# Recognition of UPF0235 protein ZRA01_07530 by an antibody Fv

The target was ZRA01_07530, a small UPF0235 protein from Betaproteobacteria.

Target sequence, possibly one domain of the protein: MSWYAQAADGSLILTLHIQPGARKTEIAGLHGGALKIRLAAPPVDGKANAALLGFLAKTCGVSKSAVELISGDSSRAKRVRLRGADLDRVAGLAGD

The site comprised two strands joined by a turn at Ala8 and Asp9, further strand residues including Ile70 and Arg81, and a loop running from Arg83 into a helix at Leu87.

Starting Fv: VH: QVQLQQSGPRLVRPSQTLSLTCAISGDSISNSQVAWNWIRQSPSRGLEWLGYTSLGRYSLNDYAVSVKSRITVNPDTSRNQFTLQLNSVTPEDTALYYCARISSSKPQAYWGQGTLVTVSS VL: QSALTQPASVSGSPGQSITISCTGTSSDIGGGFGVSWYQQHPDKAPKVLLYYNSKRDSGVSSRFSGSKSGNTASLTISGLQAEDQADYHCSSSSITTQGVFGGGTKLTVL

Predicted structure:
């Protein structure tokens, strides 16, 4: 199963596994069918969510308003919608 | 201006393959910012999303669970079009079929003119 | 067959507000990628009114508004007008990106 998918409206849906409290924000490969991201943010009060959305906006080349948390507000397993993102750029995030 | 022009047969026999084509003008099938969809409508089931294709460095497809074993949506970059193939049709596949270009930005959708396909002996 | 449930018909008089419901499950409406609403006049393709639960598409009147609570989405049309007489369809993407539509609602303007 791919960690990313395109919805019927052209937006991209990312399935993520989040590890907050890291020293550096970085993509850490795949974890059980999700893209693993380590966040340099505390795991409290929505700060990790805000840091995640900001990191994804910058990494995917879209505005912050184009990145939306659609599930997993208080969970390490999260789903995020990207609007206007380049499919090729997003597909490459996992590396090889 | 984006336009979608549909073509294909109006009558298909049970057990055969339904094949429809959607030709694109004013955009490219390779536009990675959109998804190229097939949707059908019947009196008994209303609107049904069937599946989509999207191109980029990595092509993506997804299909409705109800037809997943019988459906393929294929892009054709040389002719700037995409096709629907639905295998092993029954009379319950009788419907008005639409292709649609769907985007996450406005305007969200452009639709083809629709093709009424009857599946009958 | 798991489909979103809409009332088959609703009616209202000009100037009134009406609401059309769309009920599903936690895997489509409750936890899905967003609810869209389509208006369809006879012999025409559906036209998007709302997407992502409540966002209006270009050129759509503010008389159309949408909301979602739990597993139920709602389309509200205020200030009902004769041209609002049409079929209305809801749709939601499931968690797996599958598209799902409701059965449709015929709105009659009295």
């Amino acid at each position: 199963m791919s960690w990313y998918a395109q919805a019927a409206d052209g937006s991209l849906i990312l399935t993520l596994h989040i590890q907050p409290g890291a020293r550096k924000t970085e993509i850490a490969g795949l974890h059980g069918g999700a893209l693993k991201i380590r966040l340099a943010a505390p795991p409290v009060d929505g700060k990790a969510n805000a840091a995640l959305l900001g990191f994804l906006a910058k990494t995917c080349g879209v505005s912050k308003s184009a990145v939306e948390l659609i599930s997993g507000d208080s969970s390490r397993a999260k789903r995020v919608r990207l609007r206007g993102a380049d499919l090729d750029r997003v597909a490459g995030l996992a590396g090889d | 201006q984006v336009q979608l022009q549909q073509s294909g047969p109006r009558l298909v026999r049970p057990s055969q393959t339904l094949s429809l084509t959607c030709a694109i003008s004013g955009d490219s099938i390779s536009n990675s910012q959109v998804a190229w969809n097939w949707i059908r409508q019947s009196p008994s089931r209303g609107l049904e999303w069937l599946g989509y294709t999207s191109l980029g460095r990595y092509s993506l497809n997804d299909y409705a669970v109800s037809v997943k074993s019988r459906i393929t949506v294929n892009p054709d970059t040389s002719r700037n079009q995409f096709t629907l193939q639905l295998n092993s049709v029954t009379p319950e596949d009788t419907a008005l079929y639409y292709c649609a270009r769907i985007s996450s930005s406005k305007p969200q959708a452009y639709w083809g003119q629709g093709t009424l396909v009857t599946v009958s002996s | 067959q798991s489909a979103l449930t809409q009332p088959a018909s609703v009616s209202g008089s000009p100037g009134q507000s009406i609401t059309i419901s769309c009920t599903g499950t936690s895997s489509d409406i409750g936890g899905g990628f967003g609810v869209s609403w389509y208006q369809q006049h006879p012999d025409k393709a559906p036209k998007v009114l709302l997407y992502y639960n409540s966002k209006r598409d270009s050129g759509v009147s503010s008389r159309f508004s949408g909301s979602k609570s739990g597993n139920t989405a709602s389309l509200t049309i205020s200030g009902l007008q004769a041209e609002d007489q049409a079929d209305y369809h809801c749709s939601s993407s499931s968690i797996t990106t599958q598209g799902v539509f409701g059965g449709g609602t015929k709105l009659t303007v009295l």

Residues are numbered sequentially along each chain. All structures and binding effects described here were inferred by computation, and none was measured. The starting Fv, the first running best, could not be placed reliably on the target.

## Heavy isoleucine 102 to tryptophan; light phenylalanine 33 to tyrosine and glutamine 98 to proline

This mutant was a poorer predicted binder than the starting Fv. It enlarged a CDR-H3 side chain, added a hydroxyl in CDR-L1 and constrained the CDR-L3 backbone. Neither design had a dependable pose, so contacts could not explain the difference.

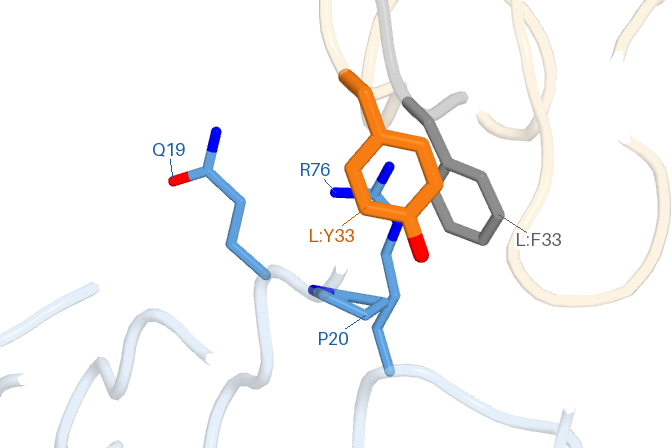
Light phenylalanine 33 to tyrosine is shown with target Gln19, Pro20 and Arg76, the old side chain gray, the new orange and the target blue. Each close-up shows one of several predicted models, with close polar atoms joined by dashes; some don't hold up in repeat predictions, and the text doesn't count them.

## Heavy valine 34 to threonine and serine 104 to glutamine

Computed binding went down relative to the start. Threonine kept valine's branched shape in CDR-H1 while adding polarity, and glutamine gave CDR-H3 a longer hydrogen-bonding side chain. No partners could be reliably assigned to either.

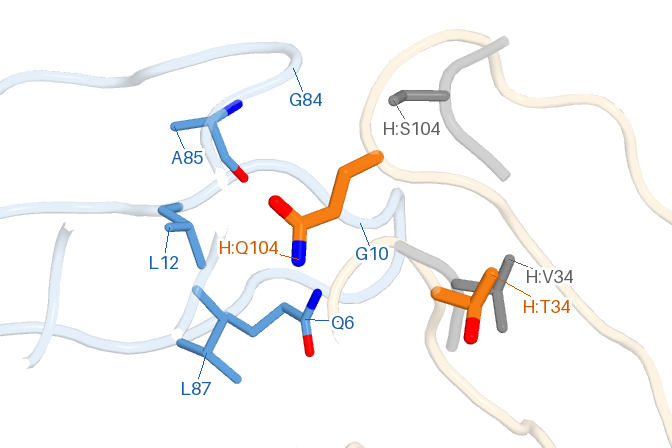
Heavy valine 34 to threonine and serine 104 to glutamine appear with target Gln6, Gly10 and Leu87.

## Heavy asparagine 37 to isoleucine, leucine 60 to valine and isoleucine 102 to aspartate

These mutations gave a poorer predicted binder. CDR-H1 lost an amide, a hydrophobic CDR-H2 side chain was shortened, and CDR-H3 gained a negative charge. The pose remained uncertain.

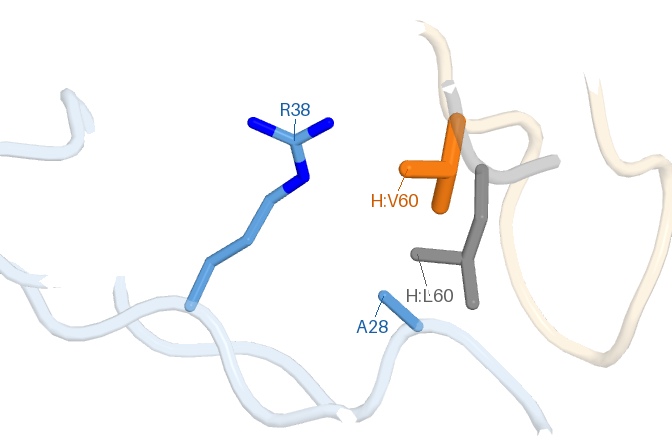
Heavy leucine 60 to valine appears with target Ala28 and Arg38.

## Heavy serine 103 to glycine; light phenylalanine 33 to tyrosine and serine 93 to tyrosine

Against the starting Fv, computed binding fell. Glycine allowed CDR-H3 more freedom, while the tyrosines offered hydroxyl-bearing rings in CDR-L1 and CDR-L3, but no defined interface emerged.

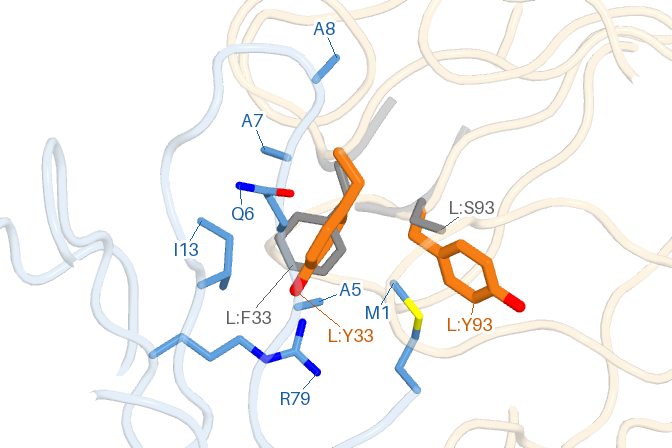
Light phenylalanine 33 and serine 93, each changed to tyrosine, appear with target Ala7, Ile13 and Arg79.

## Heavy isoleucine 102 to tryptophan; light phenylalanine 33 to tyrosine

The pair made a poorer predicted binder, again without a settled pose. This was the first mutant minus its proline, so the two aromatic mutations together were unfavorable even without it.

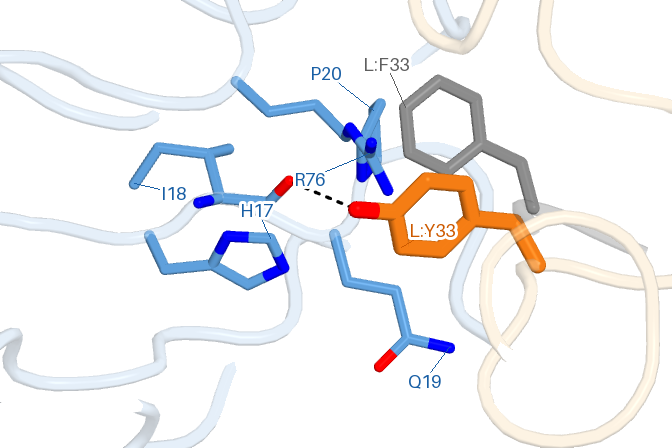
Light phenylalanine 33 to tyrosine is drawn with target His17, Gln19 and Arg76.

## Light glycine 34 to phenylalanine and threonine 97 to isoleucine

Computed binding went down, and the starting Fv remained the running best. CDR-L1 and CDR-L3 both gained hydrophobic surface, which generally helps only when buried against a matching patch. None was reliably identified.

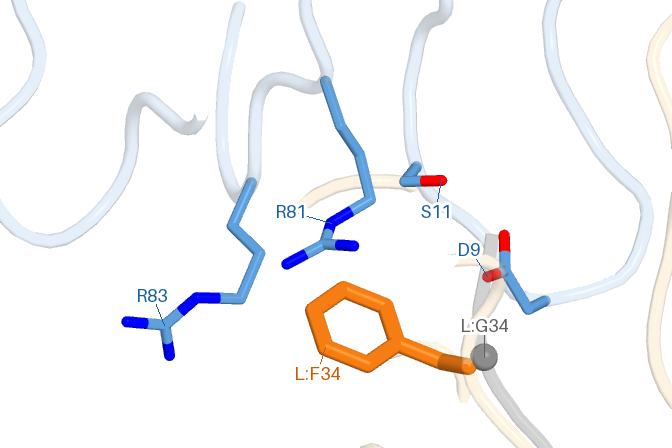
Light glycine 34 to phenylalanine appears with target Asp9, Arg81 and Arg83.

## Heavy isoleucine 102 to methionine, serine 104 to aspartate and glutamine 108 to isoleucine

Remodelling CDR-H3 this way produced a poorer predicted binder. The loop gained a flexible side chain and a charge, and traded an amide for hydrocarbon. Its placement was too doubtful to suggest a cause.

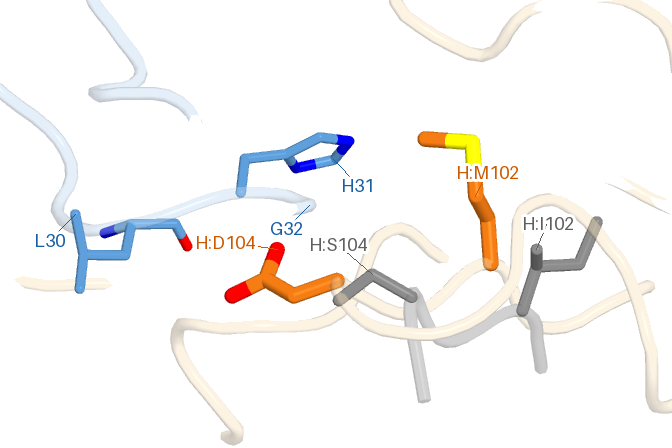
Heavy isoleucine 102 to methionine and serine 104 to aspartate appear with target Leu30, His31 and Gly32.

## Heavy isoleucine 102 to tryptophan and serine 105 to glutamate; light phenylalanine 33 to tyrosine

Computed binding dropped below that of the start. An acidic residue in CDR-H3 neither rescued the aromatic pair tried earlier nor established a clear pose.

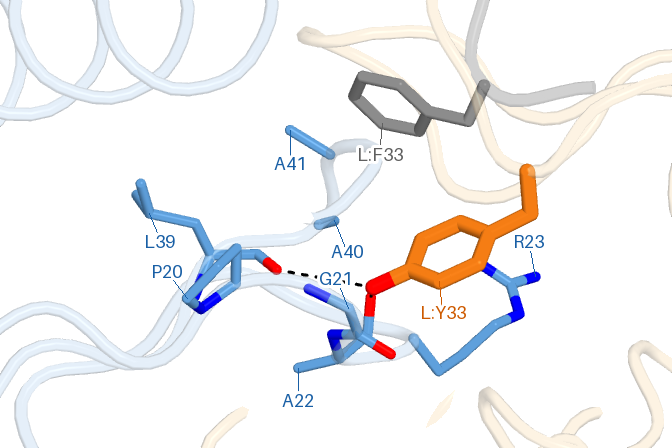
Light phenylalanine 33 to tyrosine is shown with target Pro20, Arg23 and Leu39.

## Heavy alanine 35 to methionine, arginine 57 to glycine and leucine 60 to tryptophan

The result was a poorer predicted binder. CDR-H1 gained bulk, while CDR-H2 lost a positive charge and acquired a large ring. Without a trustworthy pose, their effects could not be separated.

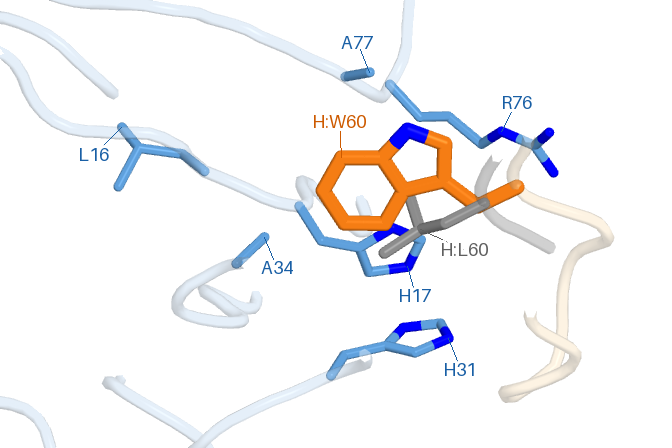
Heavy leucine 60 to tryptophan appears with target His17, His31 and Arg76.

## Heavy asparagine 37 to tryptophan and glycine 56 to asparagine; light isoleucine 95 to tryptophan

Computed binding declined. Tryptophans in CDR-H1 and CDR-L3 offered broad packing surfaces, and CDR-H2 gained an amide, yet the Fv's position stayed unresolved.

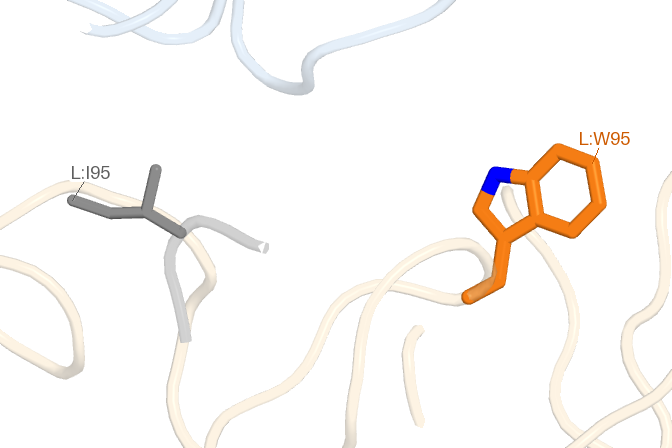
Light isoleucine 95 to tryptophan is shown with no target residue near enough to draw.

## Heavy serine 54 to valine and serine 104 to asparagine; light tyrosine 52 to lysine

This combination was a poorer predicted binder than the start. It replaced small hydroxyl side chains in CDR-H2 and CDR-H3 and exchanged a CDR-L2 ring for a positive charge. There were no dependable contacts to interpret.

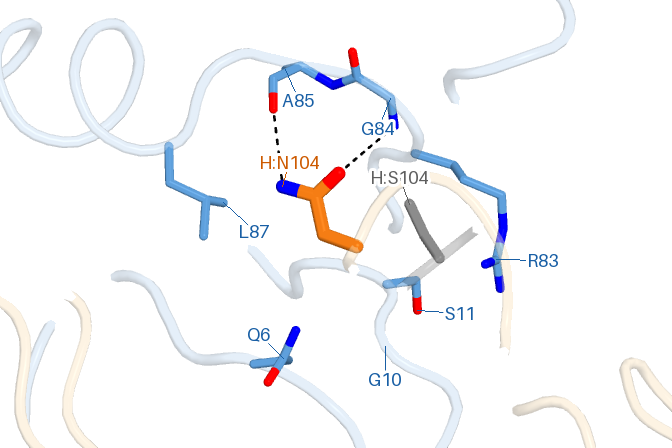
Heavy serine 104 to asparagine appears with target Gln6, Ser11 and Arg83.

## Heavy tyrosine 52 to glutamine and glycine 56 to histidine

Computed binding went down, leaving the starting Fv in place. CDR-H2 lost one ring and gained another at a formerly flexible position, with the pose still in doubt.

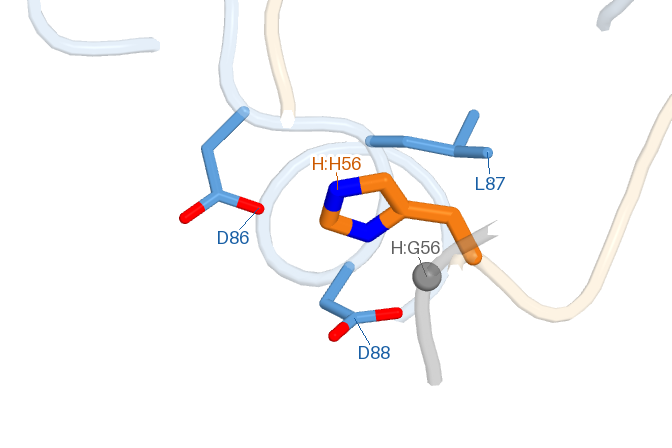
Heavy glycine 56 to histidine appears with target Asp86, Leu87 and Asp88.

## Heavy leucine 60 to tryptophan; light phenylalanine 33 to tyrosine

This mutant was a far better predicted binder and became the running best, carrying both mutations forward. A defined pose appeared, in which heavy Trp60 in CDR-H2 lay against target Tyr4, Ala5, Gln6 and Leu87. Its broad indole plausibly spanned strand and helix better than leucine could. Light Tyr33 in CDR-L1 only grazed target Ser65, Glu68 and Arg83.

The contacts suggested a larger role for the tryptophan, but neither mutation was tested alone. Each had also occurred in poorer predicted binders, so any benefit apparently depended on the accompanying residues.

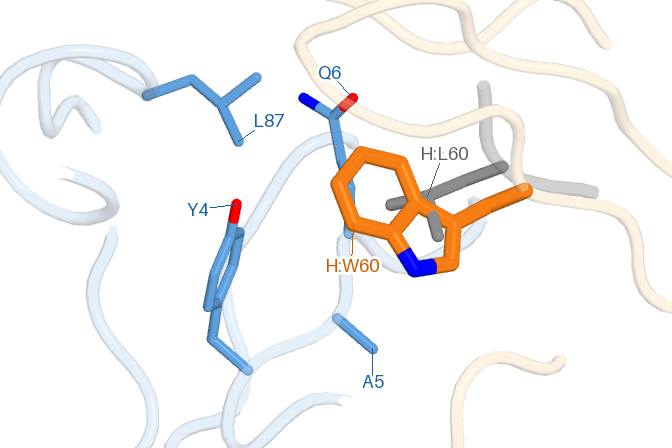
Heavy leucine 60 to tryptophan is drawn with target Tyr4, Ala5, Gln6 and Leu87.

## Heavy tryptophan 60 to leucine and isoleucine 102 to tyrosine; light threonine 96 to valine

Computed binding fell sharply against the new running best, and the defined pose was lost. The reversion removed the indole from the target's Tyr4 and Leu87 patch, a likely cost. However, heavy Ile102 had rested against target Asp9, where tyrosine may have been too bulky. Light Thr96 in CDR-L3 had only brushed target Ala7, Ile13 and Arg81. None of these mutations was kept.

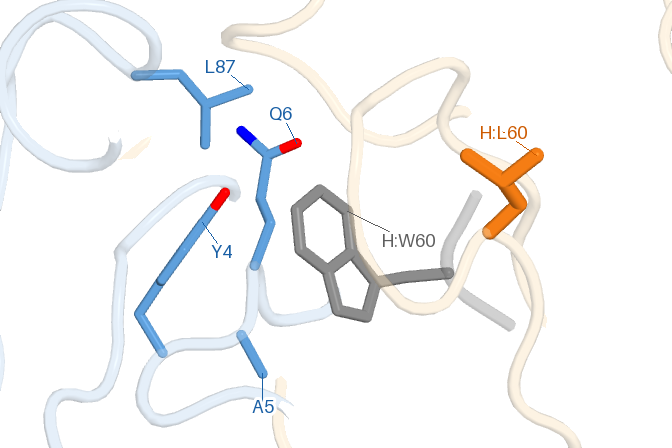
Heavy tryptophan 60 to leucine appears with target Tyr4, Ala5, Gln6 and Leu87.

## Heavy glutamine 33 to tyrosine and tyrosine 58 to methionine; light glutamine 98 to leucine

Computed binding rose sharply, and all three mutations entered the running best. In CDR-H1, heavy Gln33 had made glancing contact with target Gln6, Gly10 and Ala85 through Leu87. The tyrosine settled against target Gly84, Ala85 and Asp86, where the small glycine and alanine probably left room for a flat ring. In CDR-L3, light Leu98 packed against target Ala8, which glutamine had scarcely reached, giving that methyl group a nonpolar partner. In CDR-H2, by contrast, heavy Met58 lost the tyrosine's contact with target Tyr4 and found no lasting replacement.

The interface also shifted elsewhere. Heavy Ser54 met target Gln6, while light Tyr52 hydrogen-bonded to target Asp9 and leaned on Arg81. Heavy Trp49 and Tyr52 lost their packing against target Ala8 and Gln6, respectively, and a backbone hydrogen bond from light Ser94 to target Arg81 disappeared. The gain could not be assigned to any one mutation.

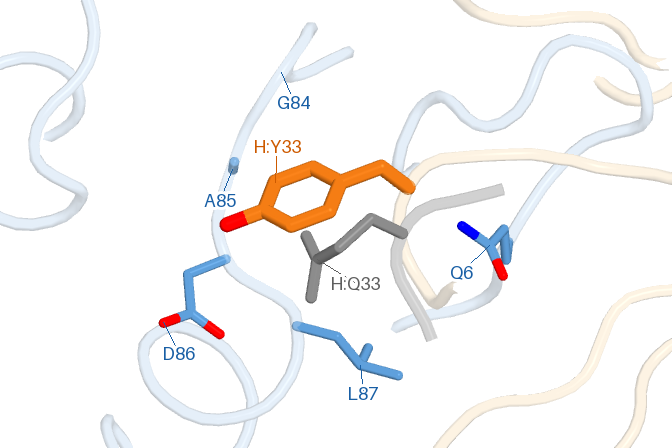
Heavy glutamine 33 to tyrosine appears with target Gly84, Ala85 and Asp86.

## Heavy tryptophan 60 to leucine, isoleucine 102 to tyrosine and serine 105 to glutamate

This mutant was a far poorer predicted binder than the running best and had no reliable pose. Beforehand, heavy Trp60 had covered target Tyr4 through Gln6 and Leu87, heavy Ile102 had touched target Asp9, and heavy Ser105 had lacked a steady partner. Both steep declines shared the mutations at heavy positions 60 and 102, which implicated the lost indole, the added tyrosine or both.

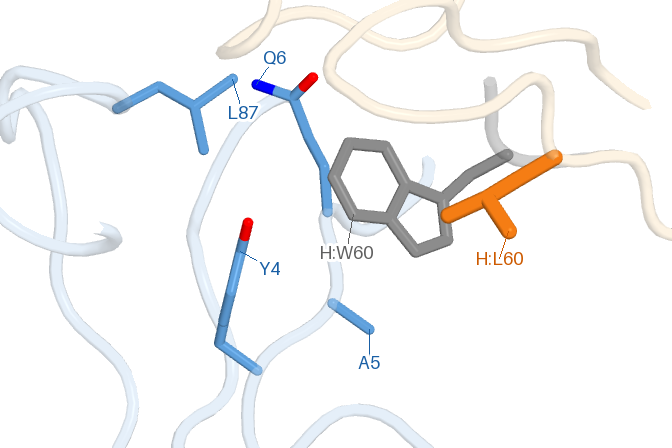
Heavy tryptophan 60 to leucine is shown with target Tyr4, Ala5, Gln6 and Leu87.

## What the predictions favored

The best design combined heavy Tyr33, Met58 and Trp60 with light Tyr33 and Leu98, and was a far better predicted binder than the start.

Final Fv: VH: QVQLQQSGPRLVRPSQTLSLTCAISGDSISNSYVAWNWIRQSPSRGLEWLGYTSLGRMSWNDYAVSVKSRITVNPDTSRNQFTLQLNSVTPEDTALYYCARISSSKPQAYWGQGTLVTVSS VL: QSALTQPASVSGSPGQSITISCTGTSSDIGGGYGVSWYQQHPDKAPKVLLYYNSKRDSGVSSRFSGSKSGNTASLTISGLQAEDQADYHCSSSSITTLGVFGGGTKLTVL

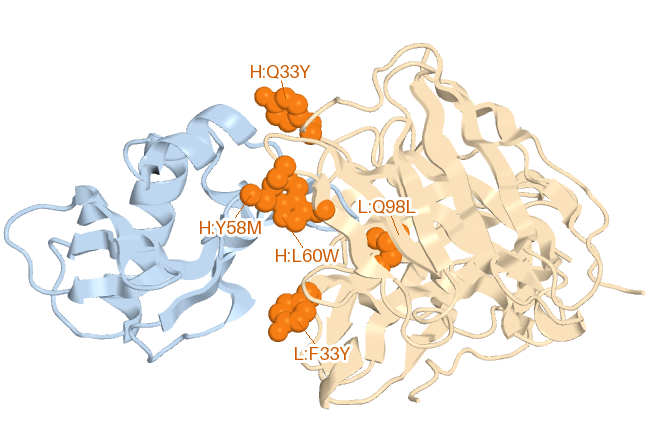
The whole final complex shows the target in pale blue, the Fv in pale orange and the mutated side chains as orange spheres.

The predictions favored aromatic rings on two neighboring patches: tryptophan at heavy 60 across target Tyr4 through Gln6 and Leu87, and tyrosine at heavy 33 against the target's Gly84 to Asp86 loop. Light Tyr33 ultimately rested on target Ile70 and made a backbone hydrogen bond to Arg81.

Around the target's turn, they favored aliphatic packing supported by hydrogen bonds. Heavy Ala35 and light Leu98 contacted target Ala8, whose backbone bonded to heavy Asn37 and the backbone of light Thr96. Target Asp9 met heavy Ile102, light Tyr52 and the backbone of heavy Ser104, while target Gln6 formed hydrogen bonds with heavy Ser32, Tyr52 and Ser54. Light Lys55 lay near the like charge of target Arg83, a possible but untested liability.

The predictions disfavored shrinking heavy Trp60 while enlarging heavy Ile102. Every mutant that replaced this isoleucine or added an acid to CDR-H3 lost computed binding, although always alongside other mutations. Added bulk was no general remedy: the favored combination placed rings on the strand and loop patches and kept compact aliphatic and hydrogen-bonding groups around the turn.